# An Antibody Fv on a Charged Helix-and-Strand Surface: A Case Study in Recognition

The target, a DUF721 domain-containing protein from Gammaproteobacteria: MASDRRREGRRAARVVKDLLEERHRPRNALERLVKHAALRESWTEQLRAVLPPAIAPHCSVGDMDGARLTIHVVDSSWATRLRFELPKVEPALRALGDFAAVEEIRIRTAP

The starting antibody Fv, heavy chain then light chain: VH: EVKLVESGGDLVKPGGSLKLSCAASGFTVSEYDMSWVRQTPDKRLEWVATIDDDRGKTYYPDSVKGRFTISRDNAKNTLYLQIDSLKSEDTAIYFCARLIQFGVMRYWGQGTSVTVSS VL: DIVMTQSPATLSVTPGDRVSLSCRASQTVSDFLHWYQQKSHESPRLLIKFVSTLISGIPSRFSGSGSGSDFTLSINSVEPEDVGVYYCQNTFNIHTTFGGGTKLEIK

Predicted structure:
């Protein structure tokens, strides 16, 4: 039981790692979905690394579409706090390779 | 390519109404914060309306609140500004703009001229 | 509302000059200060956002500095195509306001 879950976890982690490393070209719709989700998780980790620690857990990357980065924030209170940090956060993000082309940051909140 | 084209500016009498249009191409209007900014004859710039991409909330300065209404038609990919109870102070060139952050106007149209004269 | 004051009203220069345009806010606007250029018969063009972040496609001779309530746009070697009016804008709160502009002209 526990051994089977550990083996499945290692296989899943290896597939995600291979897709992220660009050595593996996705062959079907499921692999494309997994690669896109893995990219968002990697981008979220990078985003959180440049955010103030108090704000970071409340933010995630929703999408990155060319020059536009969308950040999801849990509610309007945390979105306001993020907004005031953007002038410092944006240059720090652009110093990272994955975010170098970002020119716009969009903030979206849950309803 | 991002393109914004304003239309509907005219010569109108005080107390009248006017509806300005901003036809957008190269992007979907509802996915961006959009604003109207006017330039008065003395060349001063004044922000007059914003509609956001987070549920379409609208924002106005006190100087136009109650008289100006920003809206959009997603099917036509067009932004509007309804101007009611026109005053001589509303004489200006009206620009629409696509924002990159709230308030920060990255892409501008060419403007449409409104003259309020008795 | 936050009043943005620009000086000088007009600046006459020779190509190659280094120039500085001043923008002062009536209260702190933190780093929520942006610069626009408007050439004759054109729409405004965003040059710089958040004090010092140059917009893609804008020449590197433009730079911005300052913080709080005191800001400067610099052009390190003015070119003839830089003629126009320069506006600062704060977005510190929802009610964004622009300065009155500085007209840059060539002698």
């Amino acid at each position: 039981m526990a051994s089977d879950r550990r083996r499945e976890g290692r296989r899943a982690a290896r597939v995600v790692k291979d897709l992220l490393e660009e050595r593996h070209r996705p062959r079907n719709a499921l692999e494309r979905l997994v690669k896109h989700a893995a990219l968002r998780e990697s981008w979220t980790e990078q985003l959180r690394a440049v955010l103030p620690p108090a704000i970071a857990p409340h933010c995630s990357v929703g999408d990155m579409d060319g020059a536009r980065l969308t950040i999801h924030v849990v509610d309007s209170s945390w979105a306001t706090r993020l907004r005031f940090e953007l002038p410092k956060v944006e240059p720090a993000l652009r110093a990272l390779g994955d975010f170098a082309a970002v020119e716009e940051i969009r903030i979206r909140t849950a309803p | 390519e991002v393109k914004l084209v304003e239309s509907g500016g005219d010569l109108v009498k005080p107390g009248g109404s006017l509806k300005l249009s901003c036809a957008a191409s190269g992007f979907t209007v509802s996915e961006y914060d959009m604003s109207w900014v006017r330039q008065t004859p003395d060349k001063r710039l004044e922000w007059v309306a914003t509609i956001d991409d987070d549920r379409g909330k609208t924002y106005y300065p006190d100087s136009v609140k109650g008289r100006f209404t920003i809206s959009r038609d997603n099917a036509k990919n067009t932004l509007y500004l309804q101007i009611d109870s026109l005053k001589s102070e509303d004489t200006a060139i009206y620009f629409c703009a696509r924002l990159i952050q709230f308030g920060v106007m990255r892409y501008w149209g060419q403007g449409t001229s409104v003259t309020v004269s008795s | 509302d936050i009043v943005m004051t620009q000086s000088p009203a007009t600046l006459s220069v020779t190509p190659g000059d280094r120039v500085s345009l001043s923008c002062r806010a009536s209260q702190t606007v933190s780093d929520f200060l942006h610069w626009y250029q408007q050439k004759s018969h054109e729409s405004p063009r965003l040059l710089i956002k958040f004090v010092s972040t140059l917009i893609s496609g804008i020449p590197s001779r433009f730079s911005g500095s300052g913080s709080g309530s005191d800001f400067t746009l610099s052009i390190n070697s003015v070119e003839p195509e830089d003629v126009g009016v320069y506006y600062c804008q704060n977005t510190f709160n929802i009610h964004t306001t622009f300065g009155g502009g500085t007209k840059l002209e060539i002698k």

Antibody residues are numbered sequentially along each chain as shown. The structures and the rankings in this study were both computed; no binding was measured.

The site combined a helical stretch of the target, from R83 to R94, with strand residues R68, E104, I105, R106 and R108 and the loop residue E103. It was rich in charge of both signs, with F84 and P87 offering nonpolar surface.

In the starting model, the light chain covered the helix. F32 packed on the target's R83, F84 and P87, F50 on P87 and F92 on F84, while K49 formed a salt bridge with E90. The heavy chain faced mainly the strands. D53 paired with the target's R68 and R106, R98 paired with E104, and I100 packed against E104. Q101 reached across to hydrogen-bond with E90 on the helix.

## Light-chain F32->L with light-chain F50->M

The first candidate carried two mutations in the light chain. F32, in CDR-L1, lay against the target's R83, F84 and P87; F50, in CDR-L2, packed on P87. Together the mutations were predicted to impair binding severely, and the starting design remained the current lead. The model gave no reliable placement for either new side chain. Both changes removed an aromatic ring from the nonpolar part of the site, which may have mattered, but the pair cannot show which loss counted more.

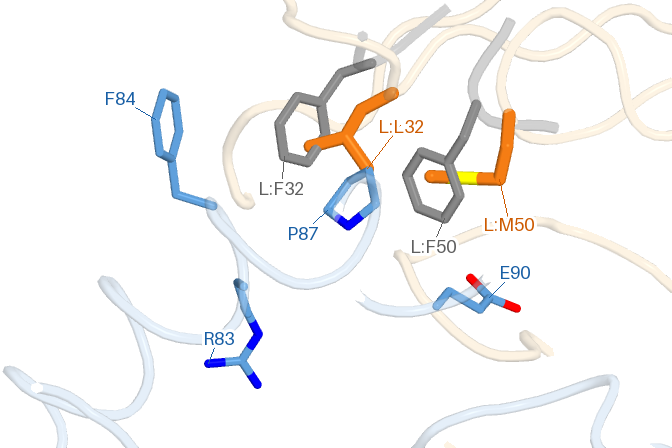
Light-chain F32->L and F50->M near the target's R83, F84, P87 and E90, with old side chains in gray, new ones in orange and target residues in blue. These views use one predicted model apiece and draw its polar contacts as dashes; the text counts only contacts that most of the models share.

## Heavy-chain F102->D

F102, in CDR-H3, made only marginal contact with the target's R83. Replacing it with aspartate was predicted to improve binding, and the mutation was carried forward into a new current lead. D102 packed on R83 and formed a salt bridge with it, so the likely gain was an acidic partner for a basic residue. Elsewhere, heavy-chain Q101 exchanged its hydrogen bond to E90 for one to the backbone of I105. Light-chain S30 now packed on F84, while light-chain F32 lost its contact with P87.

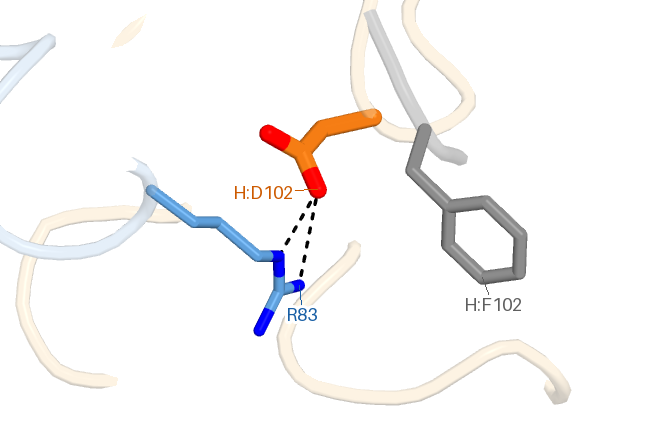
Heavy-chain F102->D beside the target's R83.

## Heavy-chain I100->T

I100, in CDR-H3, packed against the target's E104. Threonine at this position is smaller and more polar. The mutation was predicted to be highly damaging, so the current lead kept its isoleucine. No dependable contacts could be read for T100. The loss of nonpolar bulk is a plausible cause.

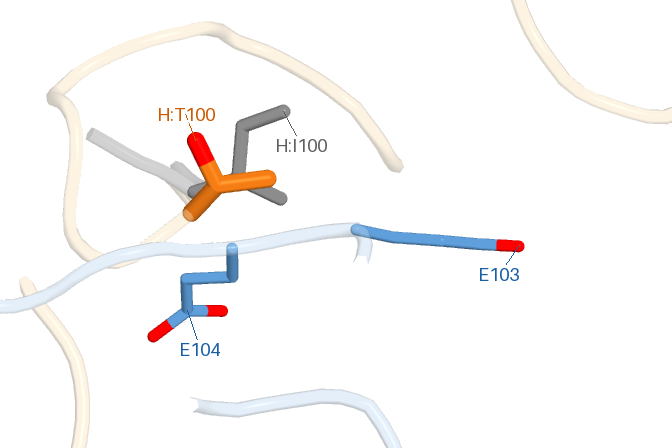
Heavy-chain I100->T, laid onto the earlier design's pose, near the target's E103 and E104.

## Heavy-chain I100->D

The same isoleucine, still packed on the target's E104, was then replaced with aspartate. This candidate too was predicted to diminish binding greatly, and it was set aside. The model did not settle on a trustworthy arrangement for D100. An acidic side chain placed near the target's E103 and E104 would be expected to meet like charge, in addition to losing the isoleucine's nonpolar surface.

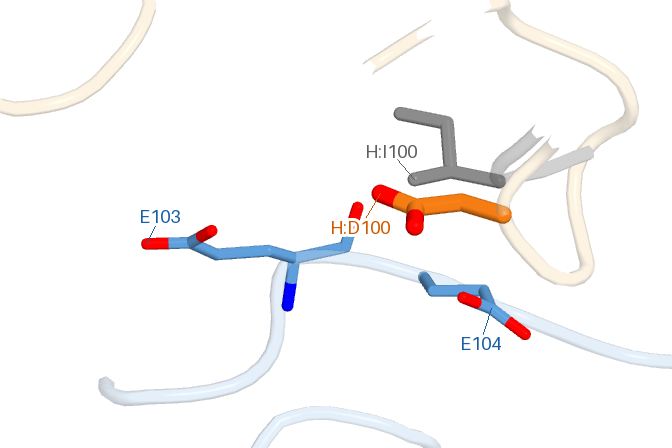
Heavy-chain I100->D, laid onto the earlier design's pose, near the target's E103 and E104.

## Heavy-chain R106->K

The antibody's own R106, near the end of CDR-H3, had no steady contact with the target. Changing it to lysine kept the positive charge. The mutation was predicted to be tolerated, with binding essentially unchanged, and the current lead stayed as it was. K106 did form a salt bridge with the target's E103, and heavy-chain Q101 regained its hydrogen bond to E90. These added contacts brought no predicted advantage, and the model does not explain why.

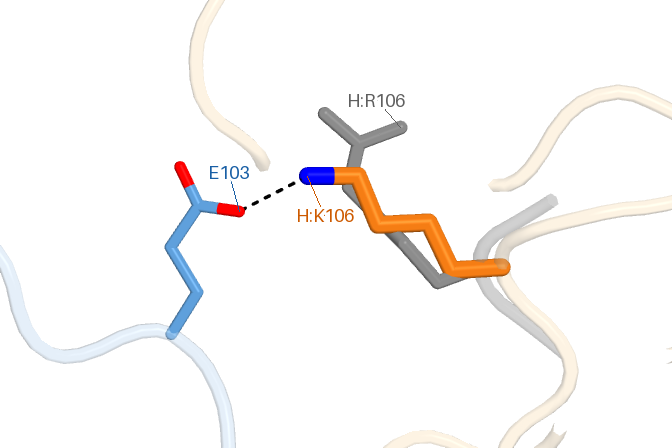
Heavy-chain R106->K near the target's E103.

## Heavy-chain Y32->L

Y32, in CDR-H1, packed on the target's R68 and E104. Leucine kept a nonpolar side chain there but removed both the aromatic ring and the hydroxyl group. The mutation was predicted to impair binding severely, and tyrosine stayed in the current lead. The position of L32 could not be modelled with confidence. The result suggests that tyrosine's ring, its polar group or both suited these charged neighbors better than a purely aliphatic side chain.

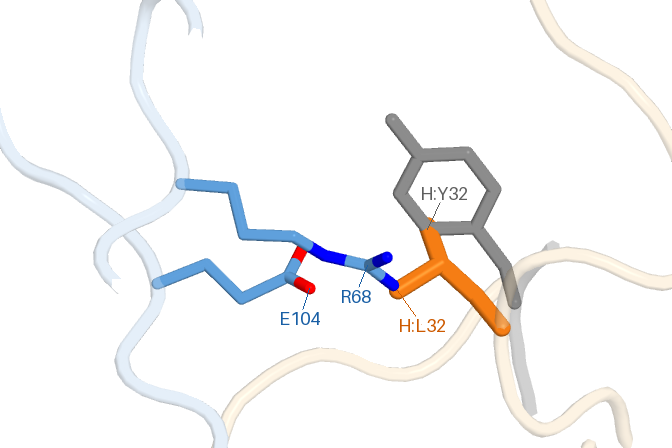
Heavy-chain Y32->L, laid onto the earlier design's pose, near the target's R68 and E104.

## Heavy-chain D102->L

This candidate returned to position 102, where the aspartate of the current lead packed on the target's R83 and formed a salt bridge with it. Leucine was predicted to be strongly damaging, and D102 was retained. L102 still packed on R83 but could not replace the salt bridge, and light-chain S30 lost its contact with F84. The missing charge pair is the simplest explanation, in keeping with the earlier exchange of phenylalanine for aspartate.

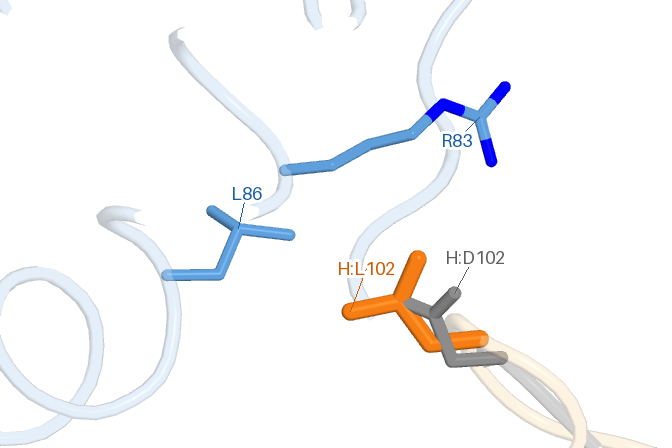
Heavy-chain D102->L near the target's R83 and L86.

## Heavy-chain L99->F

L99, in CDR-H3, only grazed the target's E104. Phenylalanine introduced a larger, aromatic side chain. Binding was predicted to fall sharply, and the mutation was not adopted. No firm pose emerged for F99. Since L99 contributed so little direct contact, the lost interaction alone hardly accounts for the result; the extra bulk may have disturbed the loop, though the model does not establish this.

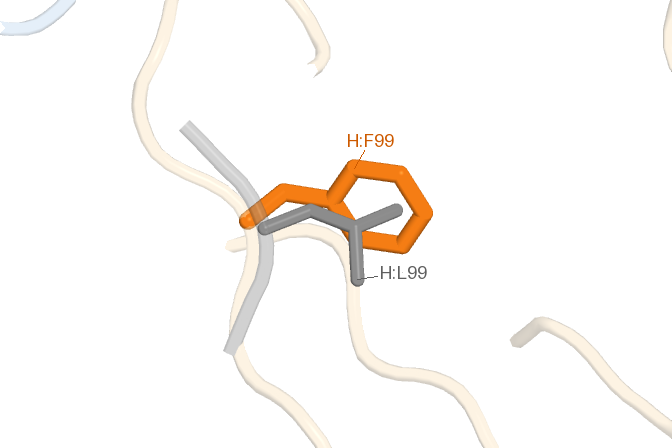
Heavy-chain L99->F, laid onto the earlier design's pose, with no target residue close enough to be drawn.

## Heavy-chain I100->N

Asparagine was tried at position 100, where isoleucine packed on the target's E104. It is polar like aspartate but carries no charge. The mutation was predicted to be severely damaging, leaving I100 in place. Its new contacts could not be assigned reliably. With a neutral side chain also disfavored, charge repulsion cannot be the whole account of this position; the loss of nonpolar character remains a likely factor.

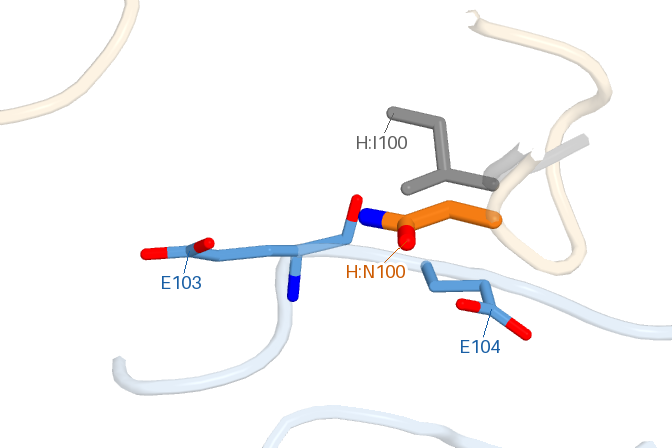
Heavy-chain I100->N, laid onto the earlier design's pose, near the target's E103 and E104.

## Light-chain F32->E

In the current lead, light-chain F32 packed on the target's R83 and F84. Glutamate offered a negative charge near R83 in exchange for the aromatic ring. The mutation was predicted to diminish binding strongly, and phenylalanine was kept. The model yielded no credible placement for E32. A possible charge attraction to R83 evidently did not compensate, probably because the position also depended on nonpolar contact with F84.

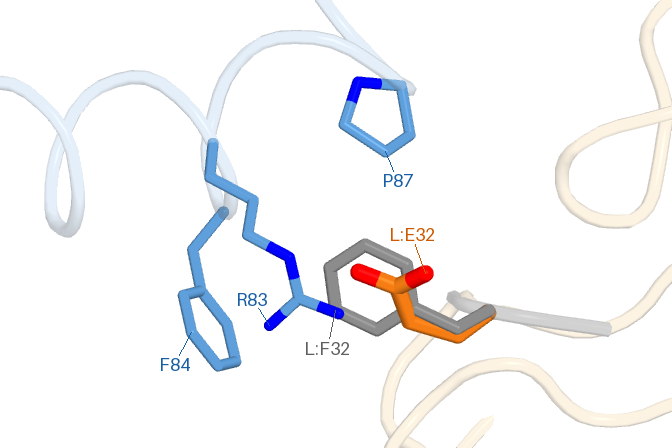
Light-chain F32->E, laid onto the earlier design's pose, near the target's R83, F84 and P87.

## Light-chain D31->S

D31, in CDR-L1, packed on the target's P87 and formed a salt bridge with K88. Serine is shorter and uncharged. This candidate was predicted to impair binding, though less drastically than many others, and the current lead was unchanged. S31 kept the contact with P87 but lost the one with K88, a loss that probably contributed to the decline.

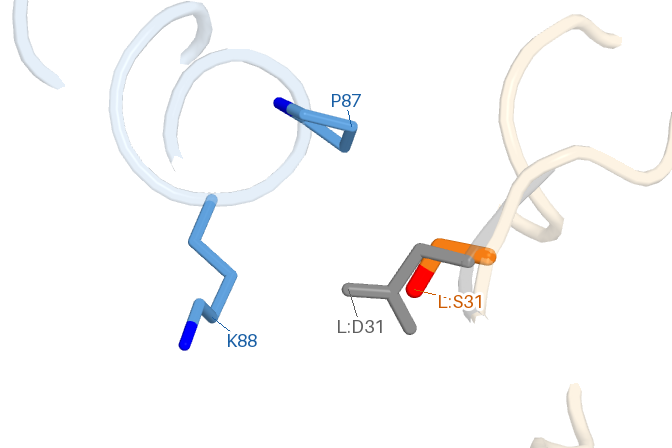
Light-chain D31->S near the target's P87 and K88.

## Heavy-chain Q101->V with light-chain D31->I

Two mutations were combined here, one in each chain. Heavy-chain Q101 used its side chain to hydrogen-bond with the backbone of the target's I105; light-chain D31 packed on P87 and paired with K88. The combination was predicted to be highly damaging and was not carried forward. Neither replacement had a confidently modelled position. Both removed polar groups that had been engaged with the target, a plausible liability, but their separate effects remain unknown.

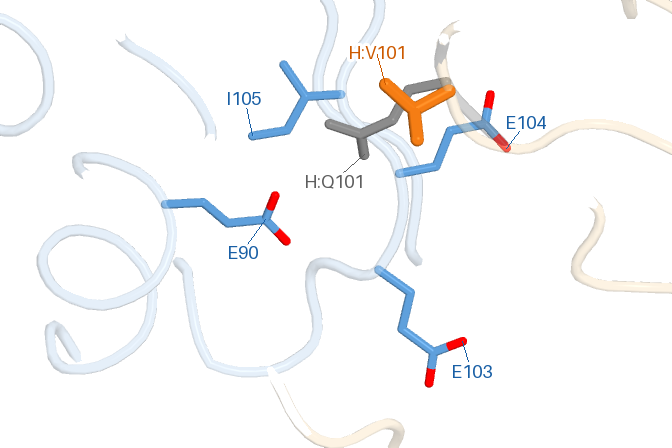
Heavy-chain Q101->V, from the candidate that also carried light-chain D31->I, laid onto the earlier design's pose near the target's E90, E103, E104 and I105.

## Light-chain F92->L

F92, in CDR-L3, packed on the target's F84, and its backbone hydrogen-bonded to R83. Leucine was predicted to be advantageous, and L92 entered the current lead. Both contacts persisted: the backbone hydrogen bond to R83 and the packing on F84. The smaller nonpolar side chain was evidently sufficient here, but the listed contacts do not reveal why it was preferred.

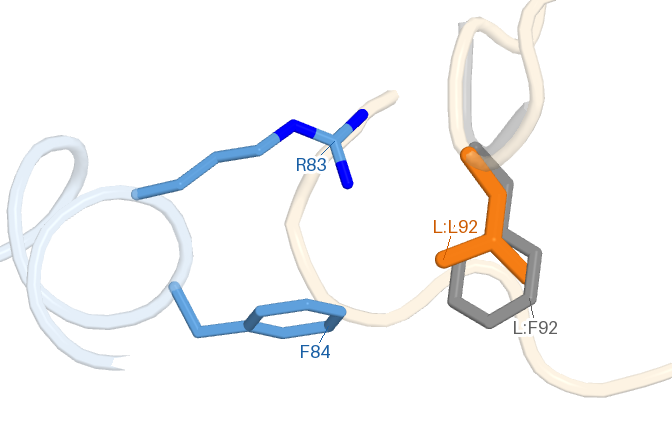
Light-chain F92->L near the target's R83 and F84.

## Heavy-chain I100->Y

Tyrosine was now placed at position 100, where I100 packed on the target's E104. Unlike the earlier replacements there, it was larger than isoleucine. It was predicted to diminish binding, a clear but less severe setback, and the current lead retained I100. Y100 packed on both E103 and E104, yet heavy-chain Q101 lost its hydrogen bond to the backbone of I105. The added bulk may have gained one contact at the expense of another.

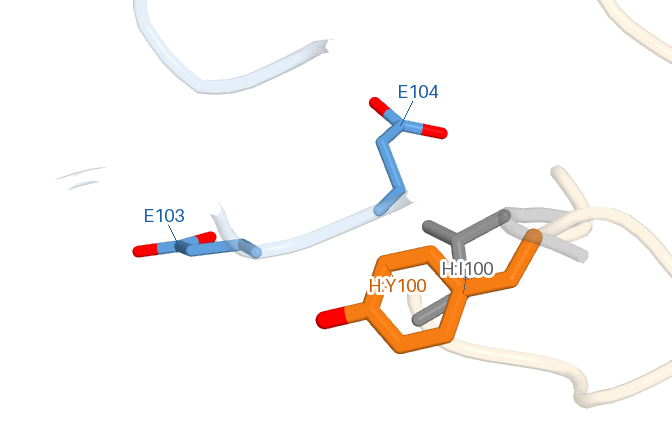
Heavy-chain I100->Y near the target's E103 and E104.

## Light-chain K49->M

K49, a framework residue, formed a salt bridge with the target's E90, and its side chain hydrogen-bonded to the backbone of E103. Methionine is also long but carries no charge. The mutation was predicted to impair binding severely, so lysine stayed in the current lead. M49 had no dependable modelled contacts. Losing the positive charge opposite E90 is the likeliest reason.

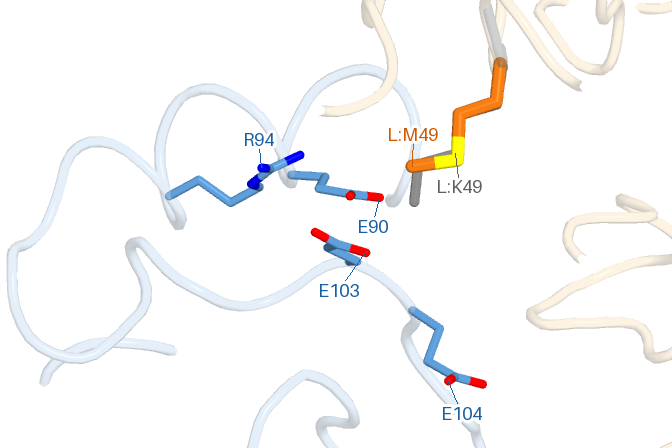
Light-chain K49->M, laid onto the earlier design's pose, near the target's E90, R94, E103 and E104.

## Light-chain D31->Y with light-chain T53->Q

This candidate paired two light-chain mutations. D31 packed on the target's P87 and held a salt bridge with K88, while T53, in CDR-L2, made only slight contact with P91 and R94. Together they were predicted to boost binding, and both were carried into a new current lead. Y31 gave up the salt bridge but packed on both P87 and K88. Q53 hydrogen-bonded to the backbone of P87 and to R94, and packed on E90 and P91. Heavy-chain Y32 also packed on E104, and Q101 regained its hydrogen bond to E90. The broader contact probably helped, but the gain cannot be divided between the two mutations.

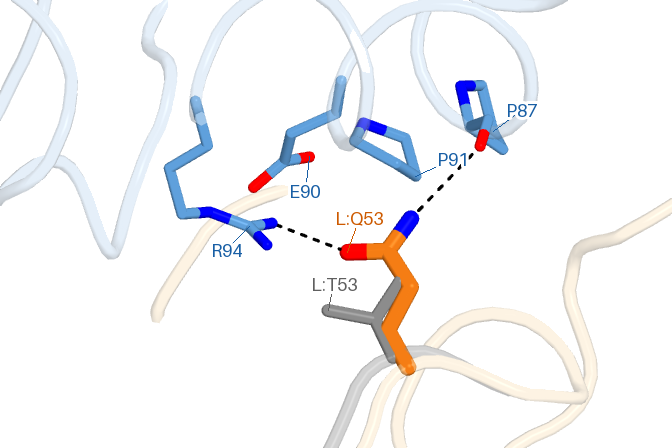
Light-chain T53->Q, from the candidate that also carried light-chain D31->Y, near the target's P87, E90, P91 and R94.

## The resulting design

The overall best design was this latest lead, which combined heavy-chain F102->D with light-chain F92->L, D31->Y and T53->Q. It was predicted to be far better than the starting design, with a confidently modelled interface.

The best design, heavy chain then light chain: VH: EVKLVESGGDLVKPGGSLKLSCAASGFTVSEYDMSWVRQTPDKRLEWVATIDDDRGKTYYPDSVKGRFTISRDNAKNTLYLQIDSLKSEDTAIYFCARLIQDGVMRYWGQGTSVTVSS VL: DIVMTQSPATLSVTPGDRVSLSCRASQTVSYFLHWYQQKSHESPRLLIKFVSQLISGIPSRFSGSGSGSDFTLSINSVEPEDVGVYYCQNTLNIHTTFGGGTKLEIK

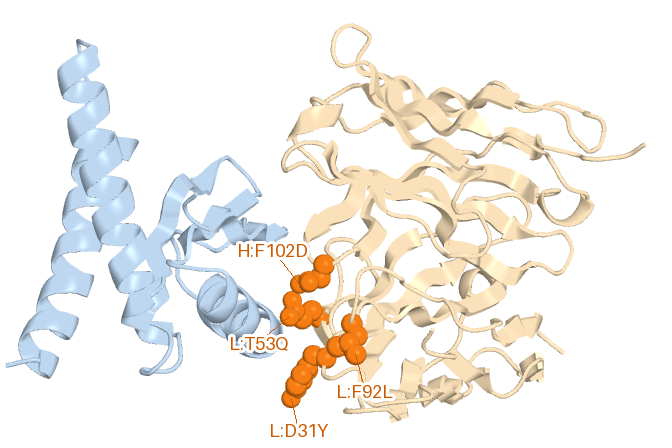
The whole complex, with the target in pale blue, the antibody in pale orange and the side chains that differ from the starting design as orange spheres.

## What this target wants from a binder

The predictions favor matching each part of this mixed surface with its own chemistry. Opposite the target's R83, an acidic side chain at heavy-chain 102 was preferred to either phenylalanine or leucine. Opposite E90, the basic K49 of the light chain was preferred to methionine. Heavy-chain D53 paired with the target's R68, R106 and R108 in the best model, but that position was never varied.

Around F84 and P87, nonpolar contact mattered, though not every position favored an aromatic ring. Light-chain F32 is best kept: glutamate was strongly disfavored, as was leucine when combined with F50->M. At light-chain 92, leucine was preferred to phenylalanine.

Heavy-chain I100 is also best retained beside E104. Threonine, asparagine and aspartate were strongly disfavored, and the larger tyrosine was disfavored too. Y32 was favored over leucine near R68 and E104, and L99 over phenylalanine despite its slight contact.

At light-chain 31, a side chain that reaches both P87 and K88 appears useful. Serine lost K88 and fared worse, while tyrosine touched both and appeared in the best design, although T53->Q shared in that gain. Q53 is therefore a promising but unisolated choice, and the value of heavy-chain Q101 is likewise suggested rather than proven.

The main things to avoid are removing a charge that already has a partner, placing small or polar side chains at heavy-chain 100, and assuming that a new contact must help. The lysine at heavy-chain 106 gained a salt bridge with E103 without any predicted benefit.